Side-chain changes in a nanobody against an N-acetyltransferase

The target was 2,3,4,5-tetrahydropyridine-2,6-dicarboxylate N-acetyltransferase.

Target sequence: MKTPEIAESVFVAPDAVILGDVHIGEDCSIWFHTVIRAEDASVRIGEGTNIQDNSVVHVDKGHPVTIGNQVTVGHGAIIHGCRIGDNTLIGMGAILLNGAVIGKNCIIGAGALVTQNTIVPDNSMVIGSPASVKRQVLEREVESNCRNAEIYIKEGKDYADFFRKKQ

Starting nanobody, numbered sequentially along the chain: ELQLVESGGGLVQAGGSLTVSCAASGFTKKALLMHWSRQAPGKERELVATIMRRDNTYYADTVKGRFTISRDNAKNTLYLQMNSLKPEDTAMYYCARTVYSPTFRTYWGQGTQVTVSG

Folding the sequences together gives this model.
């Protein structure tokens, strides 16, 4: 099993589990009880992305995960074998299944079920179980996604410093 | 003193191209996002294009495919390349810069006029 490659600036909570072919770029934060497992395909996470508490990132053979830059993955989300574009917000408790492709600047509503091989265009608001595109996002929602990701970049650095100082 | 100064506006024929620039001075924090907005007479100011960290971009539908936002961090300058201009693009164009320190604050320039004749 390949060893994860995690950038120095990343906050990884003490009880997060990260195994396999995983690459995590600068300024990311991986929060408490998060599980990232890449046994049979890769997980690639860009820069400034946050994976919030109790989230799962997992793969299947032929179904890697890519998560872009400044993505917010809300508490308890399941990201399984899919691709997520930059500055997208994944609502808490959402489930994304194998082969789904989510564009940039999207909002996936809390509890949404994005079924296998679903293609979500850039700038989409997606709600429901099973999920569907309800409308385009507003410019203020795109900016809000950006601001939320920035808050977590700062919080991740603060928590990394906190745990470093406890040593 | 924190300043944003737009330049490059002017009169251009429909179908033509123009680049407007925004020079920033006095800023010590990196921008979270920078954007161009425009306001035509009698209308509300509307967002045109945004550039975010790591060069992620967003464009209003009315300009997508015709306008390109970019920046030169070494010169601390934001650009808007406008192609295939239409009379409907006539407006005062403003640049803006948002920073986080310790709260989000947005700074605006004075604007540069773009007039597209037809």
């Amino acid at each position: 099993m390949k060893t994860p490659e995690i950038a120095e600036s990343v906050f990884v909570a003490p009880d997060a589990v990260i195994l396999g072919d995983v690459h995590i770029g600068e300024d990311c934060s991986i929060w408490f009880h998060t599980v990232i497992r890449a046994e049979d395909a890769s997980v690639r996470i860009g820069e400034g992305t946050n994976i919030q508490d109790n989230s799962v990132v997992h793969v299947d053979k032929g179904h890697p995960v890519t998560i872009g830059n400044q993505v917010t993955v809300g508490h308890g989300a399941i990201i399984h074998g899919c691709r997520i574009g930059d500055n997208t917000l994944i609502g808490m408790g959402a489930i994304l299944l194998n082969g789904a492709v989510i564009g940039k600047n999207c909002i996936i509503g809390a509890g949404a079920l994005v079924t296998q091989n679903t293609i979500v265009p850039d700038n989409s608001m997606v709600i429901g179980s099973p999920a569907s595109v309800k409308r385009q996002v507003l410019e203020r929602e795109v900016e809000s996604n950006c601001r939320n990701a920035e808050i977590y970049i700062k919080e991740g650095k603060d928590y990394a410093d906190f745990f470093r100082k406890k040593q | 003193e924190l300043q944003l100064v737009e330049s490059g506006g002017g009169l251009v024929q429909a179908g033509g191209s123009l680049t407007v620039s925004c020079a920033a001075s006095g800023f010590t924090k990196k921008a979270l996002l920078m954007h161009w907005s425009r306001q035509a007479p009698g209308k509300e100011r509307e967002l045109v294009a945004t550039i975010m960290r790591r060069d992620n971009t967003y464009y209003a539908d009315t300009v997508k495919g015709r306008f390109t936002i970019s920046r030169d961090n070494a010169k601390n300058t934001l650009y808007l390349q406008m192609n295939s201009l239409k009379p409907e693009d006539t407006a005062m164009y403003y640049c803006a810069r948002t920073v986080y320190s310790p709260t989000f604050r947005t700074y605006w320039g004075q604007g540069t006029q773009v007039t597209v004749s037809g």

All structures, and every rise or fall in binding, were computed predictions that no measurement confirmed.

1. The first mutant combined Leu32Asn, Arg54His and Phe104Val in the binder. Leu32 had touched target Cys146, Arg147 and Glu150, and Phe104 target Arg147, Glu150 and Ile151, while Arg54 had formed salt bridges with target Asp27 and Glu47. These changes greatly weakened predicted affinity. No reliable binding arrangement emerged, and their separate effects could not be told apart.

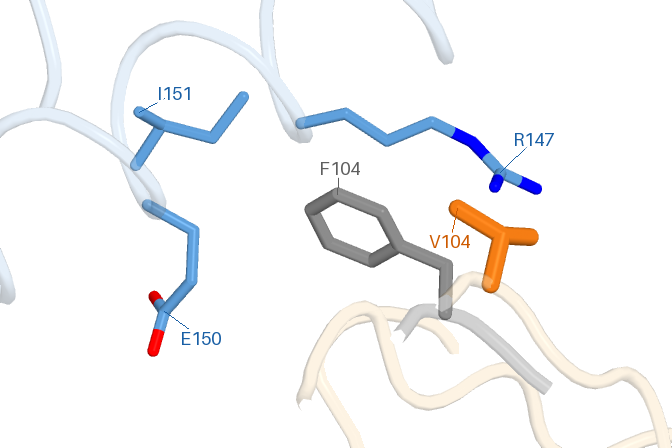
Phe104Val is overlaid on the starting pose beside target Arg147, Glu150 and Ile151, with the old side chain gray, the new one orange and target residues blue. Here and below, any dashes link polar atoms that lie close in one sampled model; only those that persist from model to model count as bonds in the text.

2. Arg54Gly came with Thr57Ala and Tyr58Arg, all in CDR2. Alongside the salt bridges of Arg54, the Thr57 backbone had hydrogen-bonded to target Lys104 and Asn105, and Tyr58 had rested against target Asn123, Glu139 and Val142. For this binder, the combination severely hindered modelled binding. The mutant could not be placed with confidence, so its contacts offered no explanation.

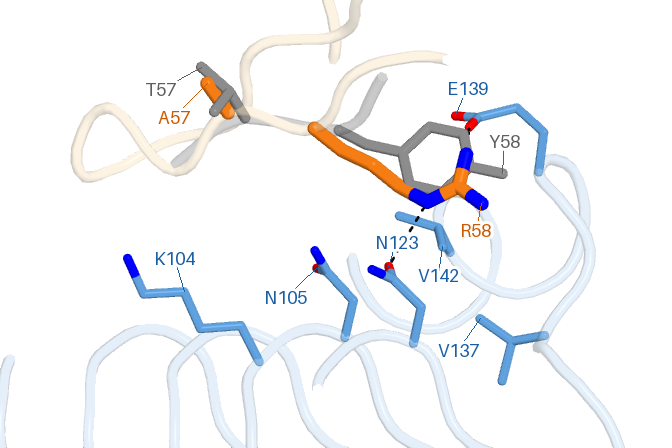
Tyr58Arg and Thr57Ala are shown with target Lys104, Asn105, Asn123, Glu139 and Val142.

3. Arg54Gln alone put a neutral amide in place of the charge paired with target Asp27 and Glu47. With it, the binder was predicted to fall far short of the current lead, still the starting design. No dependable pose was found. Glutamine can hydrogen-bond but cannot form a salt bridge, which suggested that this acidic patch favored a positive partner.

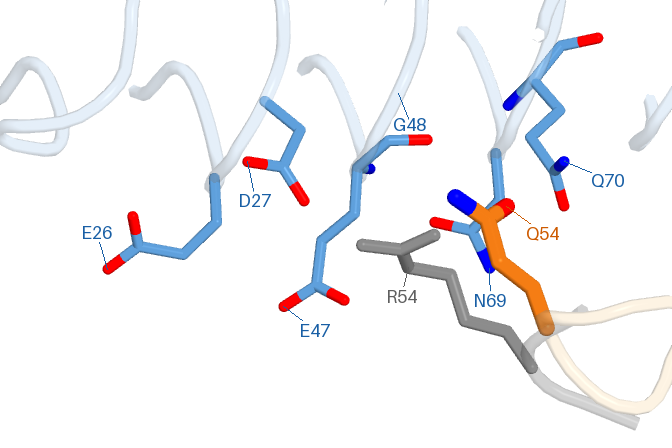
Arg54Gln is overlaid on the starting pose near target Asp27, Glu47 and Asn69.

4. Tyr58Asn exchanged the ring lying against target Asn123, Glu139 and Val142 for a small amide. Relative to the current lead, it made a far better predicted binder and was carried forward. Asn58 hydrogen-bonded to target Asn123 and nestled against Lys104, Asn105 and Asp122, probably suiting these polar loops better than a bulky ring. The pose also shifted: binder His35 gained a hydrogen bond to target Glu143, and binder Ser37 and Arg45 reached target Glu139. Meanwhile, binder Leu32 left target Cys146 and Arg147, and binder Met52 left target Val142.

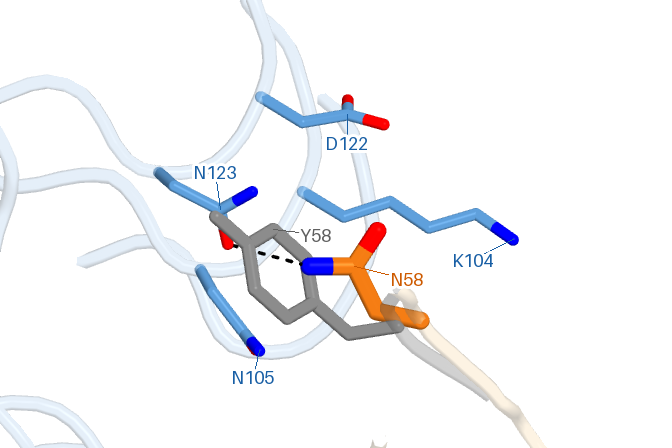
Tyr58Asn is shown among target Lys104, Asn105, Asp122 and Asn123, with the old binder overlaid on the new pose.

5. Asn58Arg put a long, charged side chain where the amide had bonded to target Asn123. The change sharply weakened computed affinity and left the pose uncertain. Arginine was perhaps too long for the site, or was repelled by target Lys104.

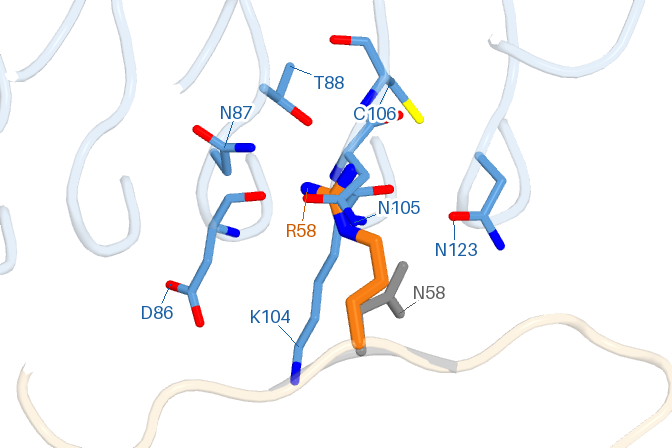
Asn58Arg is overlaid on the earlier pose near target Asp86, Lys104, Asn105 and Asn123.

6. Lys29Pro was paired with Thr98Phe. Lys29, in CDR1, had made no lasting contact, and Thr98, in CDR3, had only grazed target Glu143. For this binder, the pair helped predicted binding, and both changes entered the current lead. Phe98 lay against target Glu143, Cys146 and Arg147, although some packing elsewhere lapsed, including binder Leu33 against target Cys146. Covering the helix with a ring was a plausible source of the gain, but Pro29, while making no steady contact, might have stiffened its loop.

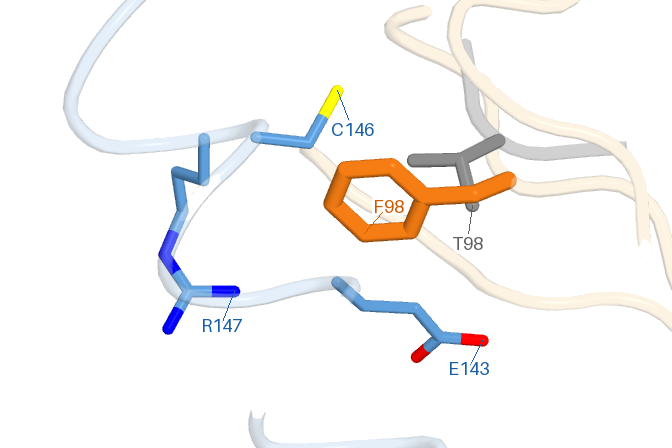
Thr98Phe is shown with target Glu143, Cys146 and Arg147.

7. This mutant carried Leu32Asp, Arg54Gly and Tyr59Thr. Leu32 had touched target Glu150, Arg54 had paired with target Glu47, and the Tyr59 backbone had bonded to target Asn123. With these changes in place, the binder was expected to underperform the current lead by a wide margin. No trustworthy complex emerged. Adding an acid and removing a base plausibly suited the acidic surface poorly.

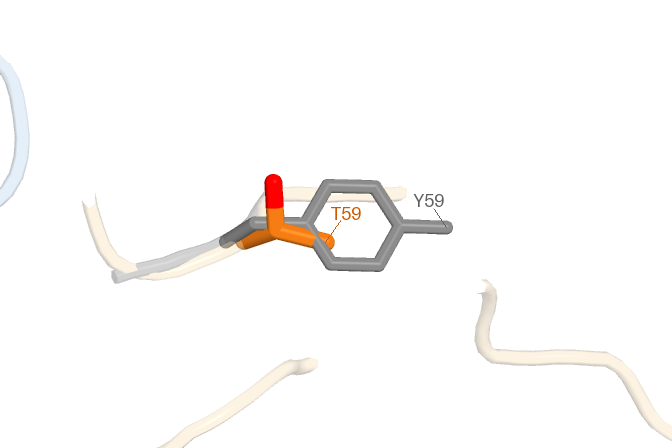
Tyr59Thr is overlaid on the earlier pose, with no target residue near enough to draw.

8. Phe98Pro and Thr106Gly altered CDR3, where Phe98 had covered target Glu143, Cys146 and Arg147, and Thr106 had hydrogen-bonded to the same Glu143. Relative to the current lead, the pair made a far poorer predicted binder. Its placement was unresolved. Besides removing both contacting side chains, proline and glycine may have disturbed the shape of the loop.

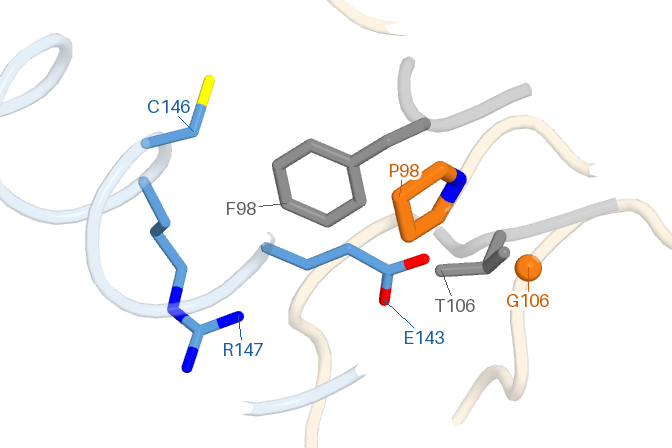
Phe98Pro and Thr106Gly are overlaid on the earlier pose beside target Glu143, Cys146 and Arg147.

9. Asn58Tyr returned the starting residue to the site among target Lys104, Asn105, Asp122 and Asn123. The reversal greatly weakened predicted affinity. Tyrosine kept a hydrogen bond to target Asn123 but lost contact with Lys104. That bond alone therefore seemed insufficient, and the compact shape of asparagine probably mattered too.

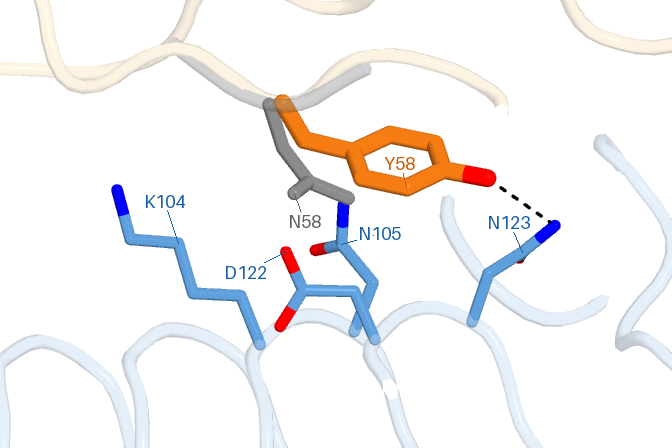
Asn58Tyr is shown with target Lys104, Asn105, Asp122 and Asn123.

10. Leu33Ile, Phe98Tyr and Thr106His changed three binder residues that had all touched target Glu143, with Leu33 also meeting target Val142. For this binder, the set strongly hindered computed binding. The model gave no convincing pose. Although two changes were chemically modest, altered branching, an added hydroxyl and a new ring may together have crowded the helix.

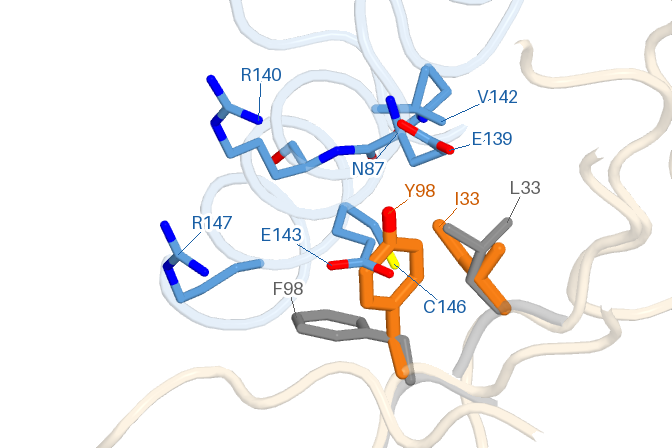
Phe98Tyr and Leu33Ile are overlaid on the earlier pose near target Val142, Glu143, Cys146 and Arg147.

11. Met52Gln, Arg54Tyr and Asn58Leu came together. Met52 had touched target Asn87 and Cys146, Arg54 had paired with target Glu47, and Asn58 had bonded to target Asn123. With all three in place, the binder was predicted to trail far behind the current lead. Gln52 hydrogen-bonded to target Gln70 and Asn87, Tyr54 bonded to target Asp27, and Leu58 kept the neighbors of asparagine without its hydrogen bond. The new bonds apparently could not offset the losses, which included the salt bridge and packing against target Cys146 and Val142.

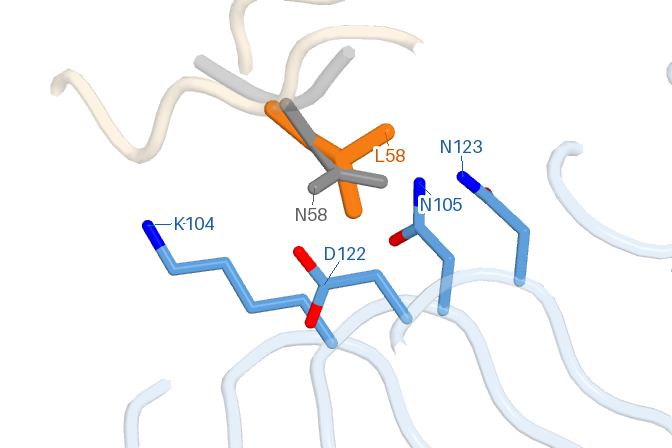
Asn58Leu is shown with target Lys104, Asn105, Asp122 and Asn123.

12. Asn58Arg, Phe98Tyr and Phe104Trp enlarged the binder residue bonded to target Asn123 and both rings flanking target Arg147. These changes sharply weakened expected affinity, and no reliable contacts could be assigned. Asn58Arg had been damaging alone in an earlier background, so the result said little about either aromatic change.

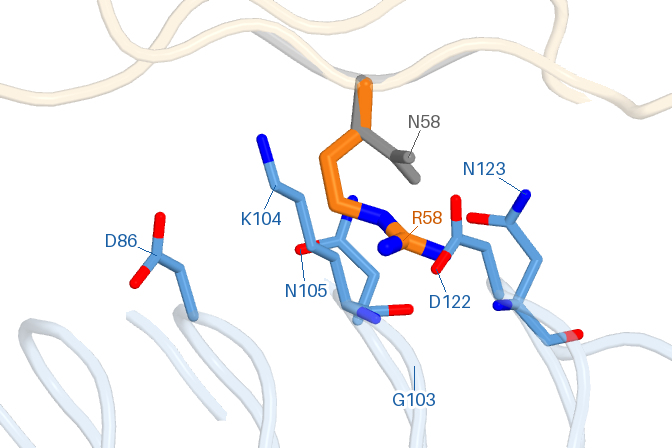
Asn58Arg is overlaid on the earlier pose near target Lys104, Asn105, Asp122 and Asn123.

13. Arg54Asn, Asn56Ser and Asn58Ala shortened three CDR2 side chains. Arg54 had paired with target Glu47, Asn56 had hydrogen-bonded to target Asp86 and Lys104, and Asn58 to target Asn123. For this binder, the trimming severely hindered predicted binding, leaving no credible pose. The lost charge and polar reach probably contributed, though no single change was isolated.

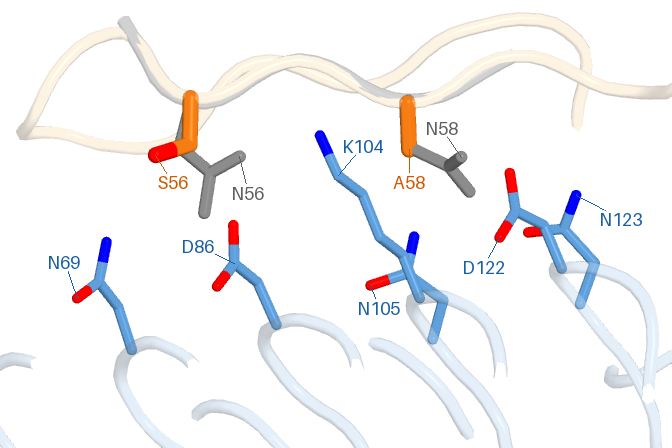
Asn58Ala and Asn56Ser are overlaid on the earlier pose near target Asp86, Lys104, Asn105 and Asn123.

14. Leu32Val and Tyr59Pro replaced a side chain touching target Glu150 and a residue whose backbone had bonded to target Asn123. With both in place, the binder was predicted to underperform the current lead. Val32 still met target Glu150 and, like binder Leu33, gained contact with target Cys146, but Pro59 only brushed target Asn123. Proline has no backbone amide hydrogen, and the lost bond may have outweighed the added packing.

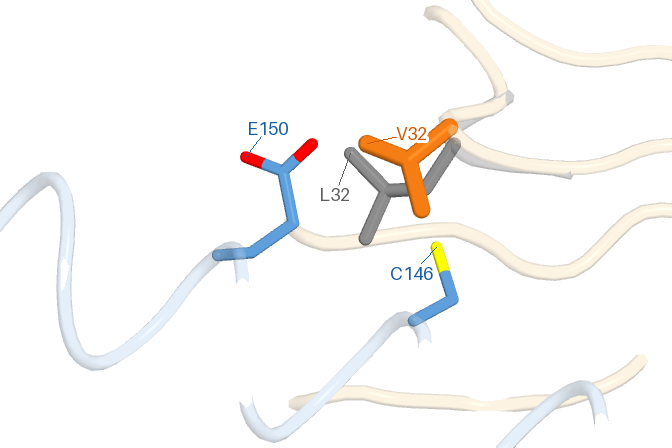
Leu32Val is shown with target Cys146 and Glu150.

15. Met34Gly was combined with Arg54Lys and Asn56Arg. Met34 had made no lasting contact, Arg54 had paired with target Glu47, and Asn56 had bonded to target Asp86 and Lys104. Relative to the current lead, the set made a better predicted binder, and all three changes were kept. Lys54 preserved the salt bridge, while Arg56 traded the old hydrogen bonds for its own bridge to target Glu47 and contact with Asn69. Extra positive charge beside that acid was a likely benefit, but its effect could not be separated from that of Gly34, which had no steady target contact.

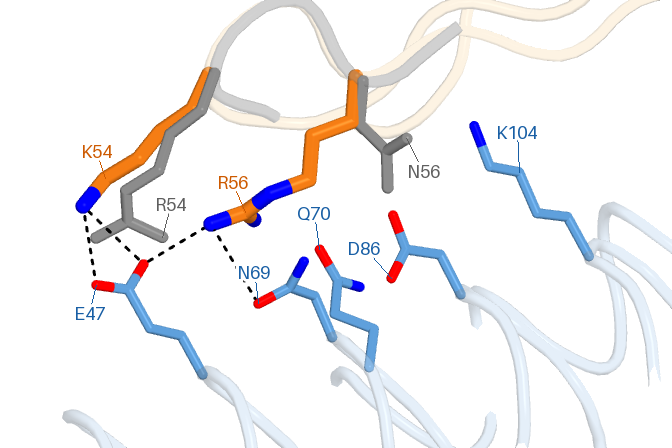
Asn56Arg and Arg54Lys are shown with target Glu47, Asn69, Gln70, Asp86 and Lys104.

16. Arg53Tyr, Phe98Arg and Thr106Gln replaced, respectively, a salt-bridge partner of target Glu150, the ring over target Cys146, and a hydrogen-bond partner of target Glu143. Together they greatly weakened modelled affinity. No secure pose emerged, and any of the three could have been responsible.

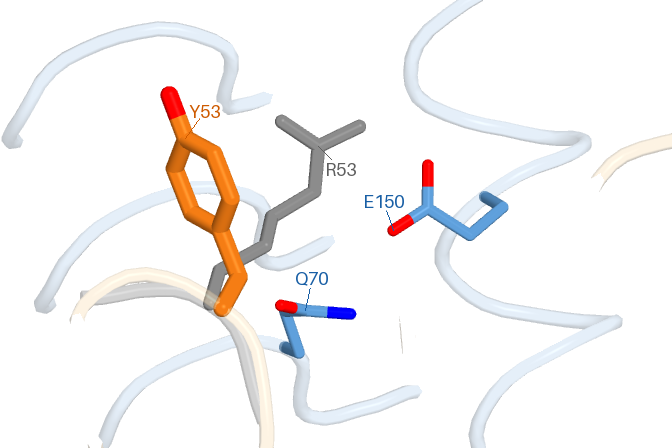
Arg53Tyr is overlaid on the earlier pose beside target Gln70 and Glu150.

17. Phe98Arg alone replaced the ring lying against target Glu143, Cys146 and Arg147. For this binder, the change severely hindered predicted binding, and the complex could not be modelled with confidence. Despite the nearby acid, this site seemed to favor a nonpolar face, and target Arg147 may have repelled the new charge.

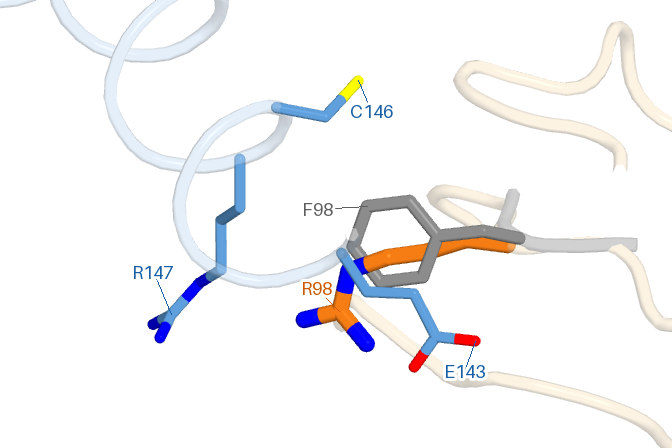
Phe98Arg is shown with target Glu143, Cys146 and Arg147.

The best design overall was mutant 15, which carried Lys29Pro, Met34Gly, Arg54Lys, Asn56Arg, Tyr58Asn and Thr98Phe. It had a confidently modelled interface and was predicted to bind far better than the starting nanobody.

Final sequence: ELQLVESGGGLVQAGGSLTVSCAASGFTPKALLGHWSRQAPGKERELVATIMRKDRTNYADTVKGRFTISRDNAKNTLYLQMNSLKPEDTAMYYCARFVYSPTFRTYWGQGTQVTVSG

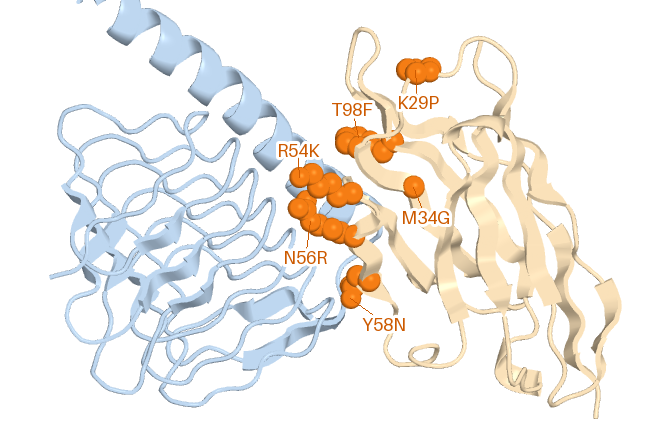
The whole final complex is shown with the target pale blue, the binder pale orange and the side chains that differ from the start as orange spheres.

The predictions favored different chemistry at three parts of the target. The loops around target Asn105 and Asn123 favored a compact amide at binder position 58, where asparagine far outranked tyrosine and arginine in single changes. Backbone hydrogen bonds from binder positions 57 and 59 flanked it. The acidic patch at target Glu47 favored a positive side chain at binder position 54, either arginine or lysine. Arginine at 56 joined it in the best design, though that change was never tested alone.

The helical surface from target Glu139 to Ile151 favored nonpolar cover with polar partners for its acids. Binder Phe98 and Phe104 supplied the cover, together with Leu32, Leu33, Leu47 and Met52. Binder His35 and Thr106 hydrogen-bonded to target Glu143, while binder Arg45 and Arg53 paired with target Glu139 and Glu150, respectively. Of these binder positions, only 98 was probed by a single change.

In the binder, the predictions argued against a neutral residue at 54, bulk at 58 and arginine at 98, and less directly against proline at 59 or 98. They favored positive charge only at particular sites, and new hydrogen bonds did not guarantee better modelled binding when established contacts were given up.